User: A binder has to pay for stripping water from a surface that mixes charged side chains with oily leucines and prolines. What chemistry suits such a site on this target, an HTH merR-type domain-containing protein from Chromatiaceae?

Target: MQALQLRERAGCAEAERKAWERVGVLVAMRPAAGTGVHAQYDDANLVAALIAMEMKRMGVTASRYAAAFSALHTWLRARSSLDWPRYRVFMAPGRTEFQRSGEPTATALAGFSLDLKPLCARLFGDKRPEPLQRALPLPLGAVR

Starting minibinder: GEEFFEKAFERVKNDSGWLREELEALLSPEQQAEFYRQLRKQGYEAFKKEGFKSEGQFLFWLADQAEALLEAVKAAQ

Predicted starting complex, target first:
Amino acid sequence: MQALQLRERAGCAEAERKAWERVGVLVAMRPAAGTGVHAQYDDANLVAALIAMEMKRMGVTASRYAAAFSALHTWLRARSSLDWPRYRVFMAPGRTEFQRSGEPTATALAGFSLDLKPLCARLFGDKRPEPLQRALPLPLGAVR
Amino acid sequence: GEEFFEKAFERVKNDSGWLREELEALLSPEQQAEFYRQLRKQGYEAFKKEGFKSEGQFLFWLADQAEALLEAVKAAQ
């Protein structure tokens, strides 16, 4: 997506997008070339922007978390975006950890712990149908 | 249409590393095949009944449905 689309979806200003790119919160997949070539961002950048917006709402400067955002970008790109909603991320200035949602949080230091599922829901639209009834037609325990 | 559903199902099956890890730890190969068969059936029924607004919305819904089905399997064990 181009910079304007990223800003609209994340709810951030152009000055914020530029500042975040300068410090590594955002990492363009294709940088702007200055002659009509616009910066291109992927879904990992939208997740990073959404996290930075949460930090902003809490009065936290995202640039202090540059190393944590670098680790976030690496982790997100190492796997399918289908995996992202199953995880919770813990971010501190020098430390980033990922845990399956529903596992106990290992809380040793101050930082941000964010479920990725609500953020991922914003990537593809706001409302989804409820899951179907979970009853199985045939119990899997009967299948050998 | 049906081509889109097949592509989305195959992507959930092939690209969801979290799902494969859970199923391999919990189920035999035969039970895994049955899990995917049931997921496919439930996903197709929802695809026909529900108004999904985009490919991405359906794909993430199908992954959420897989998680719900997995939790039901765990509860039955």

Advisor: Mutating the binder and comparing each variant with the working design, the best so far, offers clues. All structures and binding effects here come from computer models, not measurements.

User: The first step is Glu34Leu/Glu50Leu/Phe60Tyr/Glu67Asp. On the target, binder Glu34 touches Leu140 and Val143, Glu50 touches Pro129, Phe60 sits against Ser81, Leu82, Pro85 and Phe124, and Glu67 pairs with Arg86 and Lys117. Better, worse or a tie?

Advisor: Worse, by prediction. Tyr60 adds hydrogen bonds to target Ser81 and Leu50 still meets Pro129, but Leu34 loses its packing and the shorter Asp67 reaches only Arg86. Those losses may outweigh the gains, though no mutation can be blamed alone.

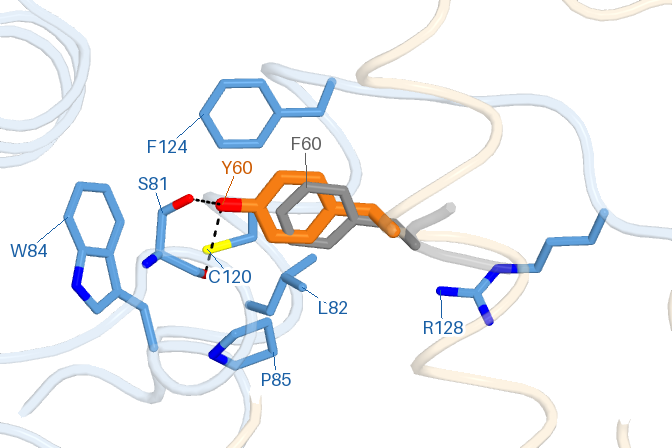
Phe60Tyr, old side chain gray and new orange, with target residues including Ser81, Pro85 and Phe124 in blue. Throughout, dashed lines are the polar contacts of just the one model drawn; a bond that most other predictions lack is treated as absent in the text.

User: Binder Gln65 lies against target Pro131 and Leu132 and hydrogen-bonds to the latter's backbone. Does Gln65Arg improve binding?

Advisor: No, predicted binding stays about the same. Arg65 bonds to the target's Glu130 backbone instead. Binder Glu50 gains a salt bridge to Lys127 while binder Asp64 loses one to Arg128, suggesting an even trade. The working design is unchanged.

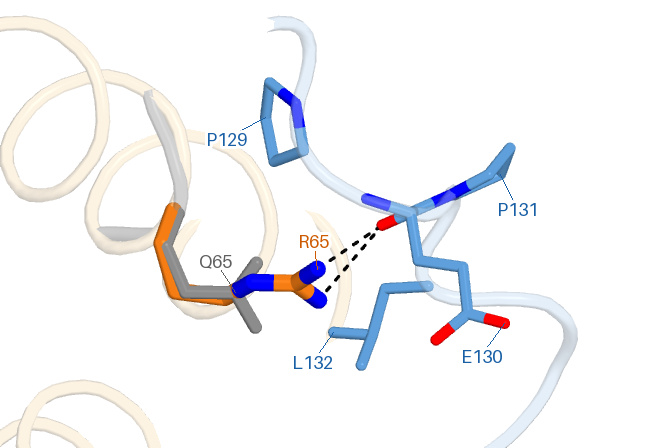
Gln65Arg beside target Pro129, Glu130, Pro131 and Leu132.

User: Phe60Ala removes the ring resting on target Ser81, Leu82, Pro85 and Phe124. How does it rank against the working design?

Advisor: Below it, in the predictions. Ala60 reaches only target Phe124. A methyl group probably cannot cover this largely nonpolar patch as the ring does.

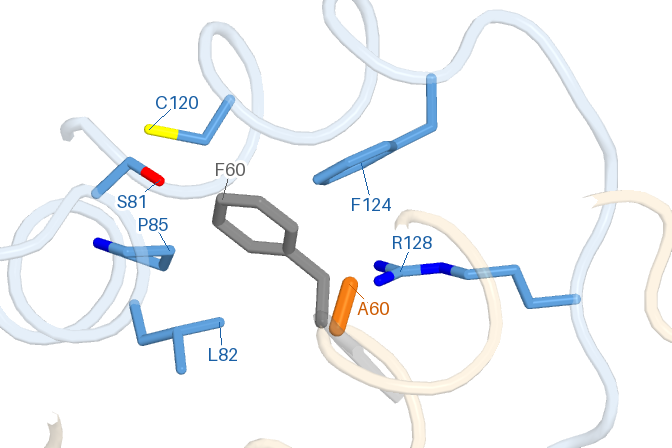
Phe60Ala with target Ser81, Leu82, Pro85 and Phe124.

User: Glu50Arg reverses the charge of a loop residue touching target Pro129. Is it predicted to be an improvement?

Advisor: No, roughly equal, so Glu50 stays. Arg50 only grazes target Glu130. The glutamate has no salt bridge to the target in this working design, which may be why its charge matters little.

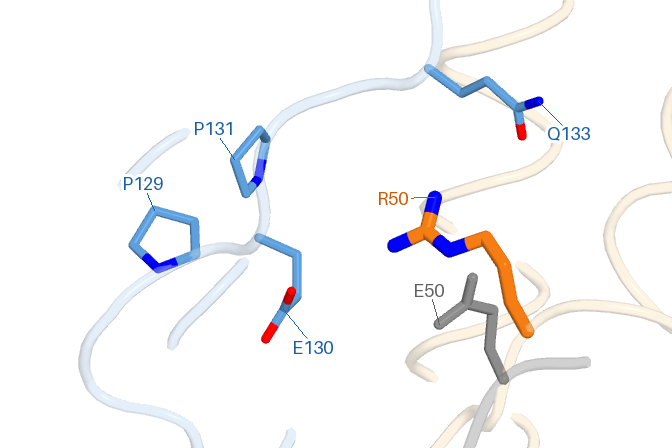
Glu50Arg near target Pro129, Glu130 and Pro131.

User: Next is Val12Leu/Gln57Asn/Phe60Met/Val73Leu. Val12 grazes target Leu82, Gln57 bonds to the target's Lys127 backbone and touches Arg128, Phe60 covers its patch, and Val73 meets target Leu140. Keep or toss?

Advisor: Either, as computed binding hardly moves; the working design stays. Met60 retains target Leu82, Pro85 and Phe124, Asn57 loses the hydrogen bond, and both leucines keep the valines' partners. Methionine may be large and oily enough to replace the ring, at least in this combination.

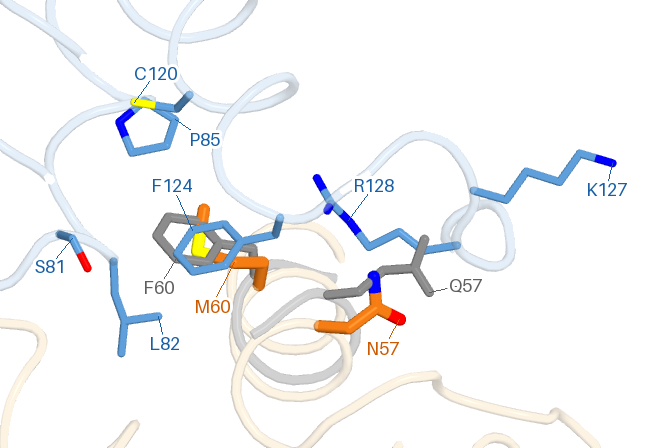
Phe60Met and Gln57Asn with target Pro85, Phe124, Lys127 and Arg128.

User: Consider Glu34Ala/Gly51Asp/Trp61Tyr/Ala63Gly. Glu34 touches target Leu140 and Val143, Gly51 has no stable partner, and Ala63 brushes target Leu82 and Arg86. Trp61 bonds to the target's Pro129 backbone and covers Pro129, Pro131 and Leu132. Better, worse or tied?

Advisor: Predicted better, and all four mutations enter the working design. The backbones of Asp51 and Gly63 hydrogen-bond to target Arg128 and Arg86, respectively. Tyr61 keeps only the Pro129 packing, and Ala34 grazes Leu138. Elsewhere, binder Val12 settles onto target Leu82, and binder Asp15 pairs backbones with Ser80. Smaller side chains may let the binder reseat, but the credit belongs to the set.

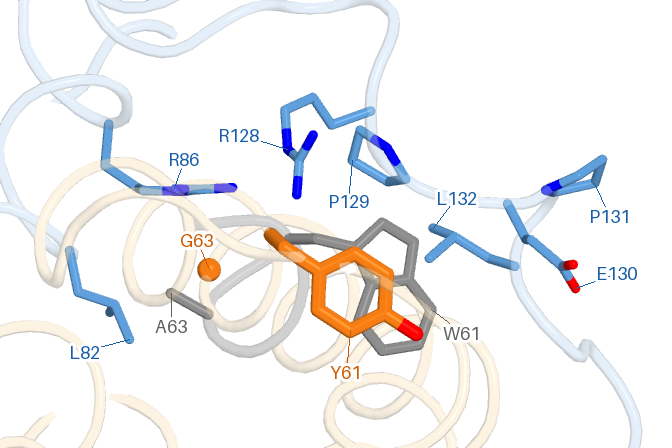
Trp61Tyr and Ala63Gly with target Leu82, Arg86, Pro129 and Pro131.

User: Binder Glu22 pairs with target Arg100, Leu27 touches target Leu140, Phe52 skims target Arg128, and Ala68 has no lasting contact. Does Glu22Ala/Leu27Tyr/Phe52Leu/Ala68Ile bind better?

Advisor: No, it is predicted to bind far worse. Tyr27 still meets target Leu140, Leu52 meets Pro129 and Ile68 brushes Pro131, but Ala22 gives up the salt bridge. That loss is a plausible cause, though it is not isolated.

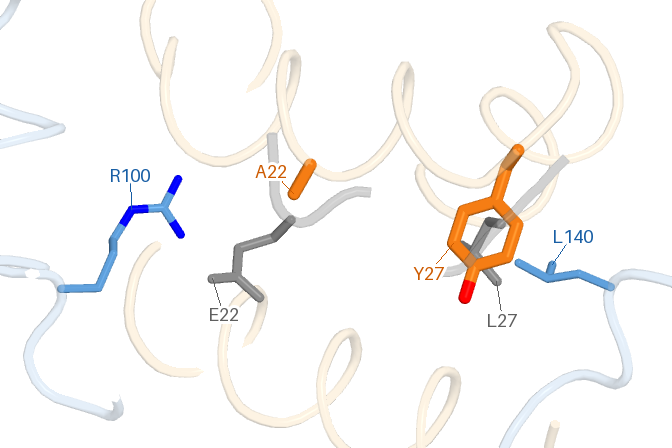
Leu27Tyr and Glu22Ala with target Arg100 and Leu140.

User: Lys49, in the binder's third helix, makes no consistent target contact. Where does Lys49Leu rank?

Advisor: Far below the working design in predicted binding. The variant cannot be placed reliably on the target, and the contacts do not explain why.

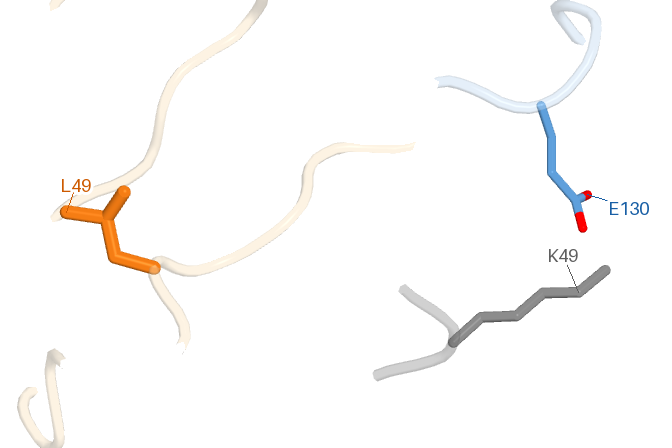
Lys49Leu, overlaid on the earlier design's pose, near target Glu130.

User: Ala68, in the binder's fourth helix, also lacks a regular partner. Is Ala68Gln expected to improve on the working design?

Advisor: Yes, a predicted improvement, and it is carried forward. Gln68 hydrogen-bonds to the target's Glu130 backbone and rests against Leu132, so the longer amide side chain apparently spans a gap that alanine cannot. Binder Glu50 also gains a salt bridge to target Lys127.

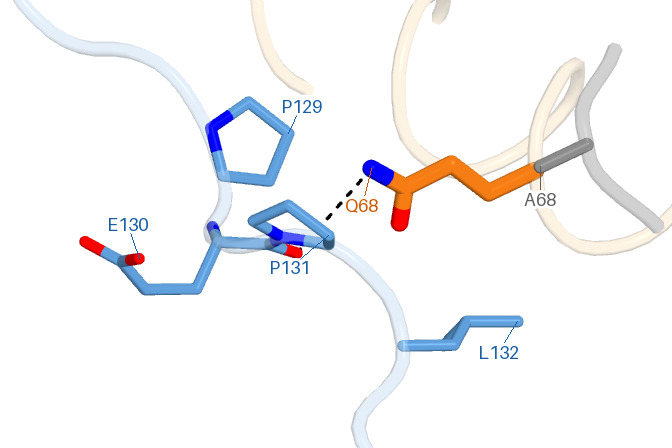
Ala68Gln beside target Glu130, Pro131 and Leu132.

User: Val12, in the binder's first helix, now nestles against target Leu82. Val12Phe: keep or toss?

Advisor: Toss; modelled binding worsens greatly. Phe12 hardly reaches Leu82, and binder Asp15 loses its hold on target Arg79 and Ser80. The ring may be too bulky to let the neighboring loop lie close.

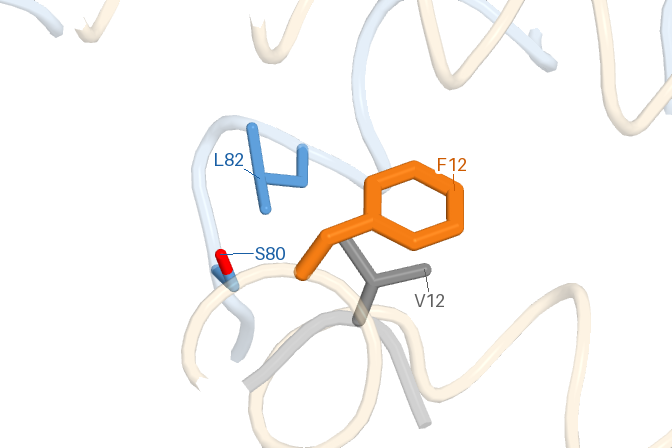
Val12Phe with target Ser80 and Leu82.

User: Now Leu59Ala/Phe60Leu/Glu67Ile/Leu69Lys. Leu59 skims target Ser80 through Leu82, and Leu69 skims target Leu132 and Leu136. Phe60 contacts target Pro85, Cys120, Ala121, Phe124, Gly125 and Arg128, while Glu67 bridges to target Arg86 and Lys117. Better, worse or a tie?

Advisor: Far worse by prediction, with no dependable bound arrangement from which to read contacts. Shrinking the nonpolar anchor while removing an acid from two basic partners could both hurt, but their shares are unknown.

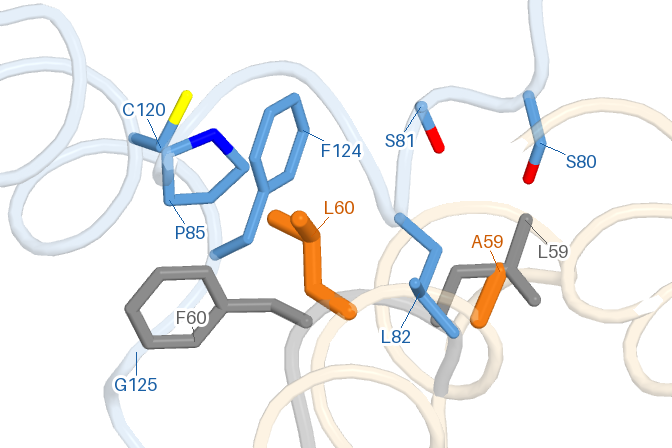
Phe60Leu and Leu59Ala, overlaid on the earlier design's pose, with target Leu82, Pro85 and Phe124.

User: Binder Asp15 holds target Arg79 and Ser80, Gln31 grazes target Ala142, Leu62 meets target Leu82, and Gln68 engages target Glu130 and Leu132. Does Asp15His/Gln31Tyr/Leu62Met/Gln68Val help?

Advisor: No, predicted binding falls sharply. Tyr31 gains packing against target Pro139 and Ala142, and Val68 touches Pro131, but Met62 only brushes Leu82. Both His15 and Val68 lose hydrogen bonds to the target backbone, which the new packing probably cannot repay.

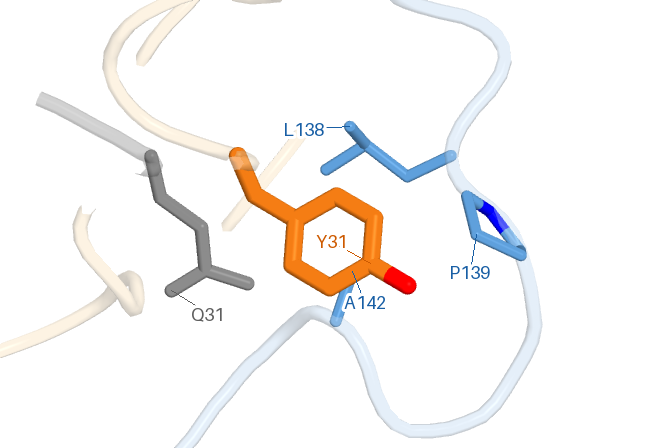
Gln31Tyr with target Leu138, Pro139 and Ala142.

User: Glu50Gln neutralizes the residue now paired with target Lys127. How does it rank?

Advisor: Below the working design, as computed. Gln50 still touches Lys127, but without the salt bridge. Binder Asp64 and Gln68 also lose their bonds to target Arg128 and Glu130. The charge seems to matter once it has a partner, which would explain why Glu50Arg is tolerated in the starting design.

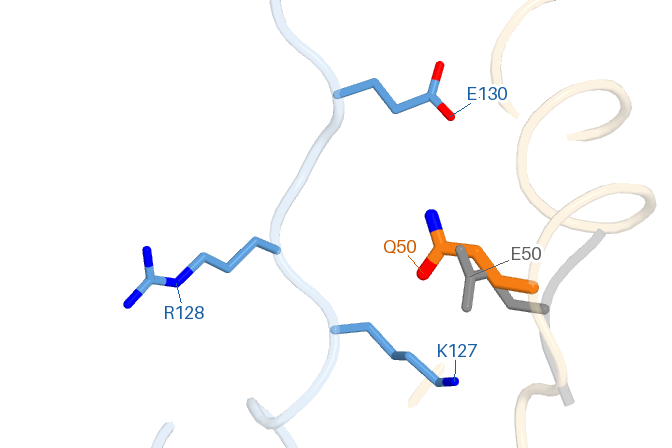
Glu50Gln with target Lys127, Arg128 and Glu130.

User: Binder Ser16 hydrogen-bonds to target Asp83, Glu30 has no firm contact, Asp51 grazes target Lys127, and Gln57 bonds to target Asp126 while touching Lys127. Is Ser16Asn/Glu30Lys/Asp51Tyr/Gln57Val an improvement?

Advisor: No, a large predicted setback, and the variant's position on the target is uncertain. Valine cannot make glutamine's side-chain hydrogen bond, and a more positive binder may suit this basic site poorly. Neither explanation is tested separately.

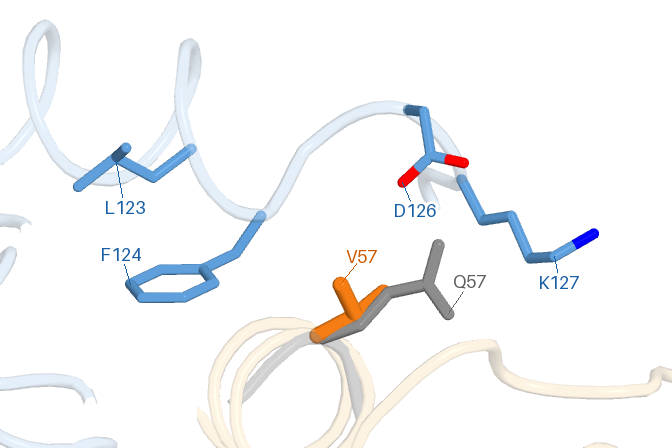
Gln57Val, overlaid on the earlier design's pose, with target Phe124, Asp126 and Lys127.

User: Tyr61Phe takes the hydroxyl off a ring lying along target Lys127, Arg128 and Pro129. Keep or toss?

Advisor: Toss; binding is expected to be much weaker. Phe61 retains only Pro129, and binder Gln57 loses its bond to target Asp126. The hydroxyl may help seat the ring against this polar loop, although it shows no hydrogen bond of its own to the target.

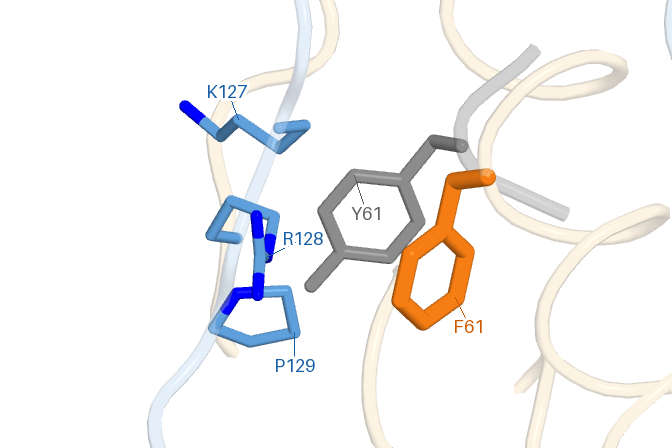
Tyr61Phe against target Lys127, Arg128 and Pro129.

User: Glu30Leu changes a third-helix residue with no persistent target contact. Better, worse or tied?

Advisor: Worse, in the model. Leu30 finds no partner either, and the distant binder Gln57 loses its bond to target Asp126. Reduced negative charge might contribute, but local contacts offer no explanation.

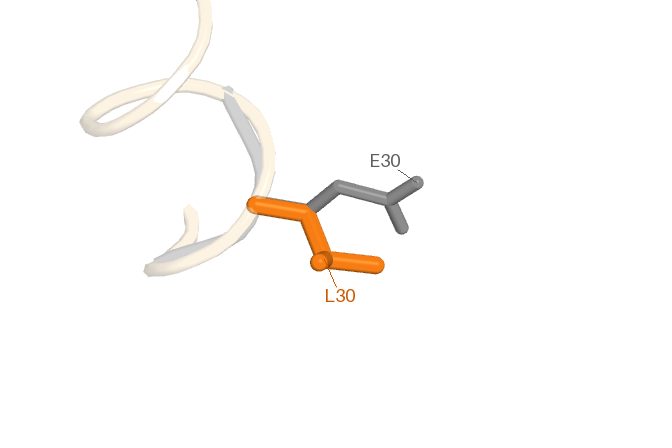
Glu30Leu, with the old binder overlaid on the new pose and no target residue close enough to draw.

User: Which design is best overall?

Advisor: The one carrying Glu34Ala/Gly51Asp/Trp61Tyr/Ala63Gly/Ala68Gln. It is predicted to bind far better than the start, with a confidently modelled interface.

Final design: GEEFFEKAFERVKNDSGWLREELEALLSPEQQAAFYRQLRKQGYEAFKKEDFKSEGQFLFYLGDQAEQLLEAVKAAQ

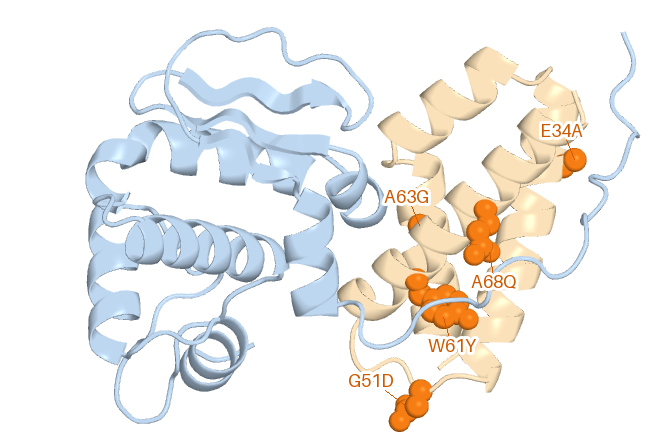
The final complex, target pale blue and binder pale orange, with side chains that differ from the start as orange spheres.

User: What does this target want from a binder?

Advisor: The predictions favor a nonpolar anchor surrounded by acids and hydrogen-bonding groups, mostly on the binder's fourth helix. Position 60 suits a large hydrophobic side chain against target Pro85 and Phe124, and position 61 prefers tyrosine to phenylalanine. Glutamines at 57 and 68 reach target Asp126 and the Glu130 backbone. Gly63 bonds to target Arg86, though its benefit is seen only together with Ala34, Asp51 and Tyr61.

Binder acids meet the target's bases: Glu21 and Glu22 pair with Arg100, Glu50 with Lys127, Asp64 with Arg86 and Arg128, and Glu67 with Arg86 and Lys117. A compact Val12 sits on target Leu82, while binder Asp15 through Trp18 hydrogen-bond to target Ser80 and Asp83.

The predictions argue against a ring at binder position 12, alanine at 60, and neutralizing paired acids. They also disfavor leucine at 30 or 49, so a charged residue without a target contact is not necessarily free to change.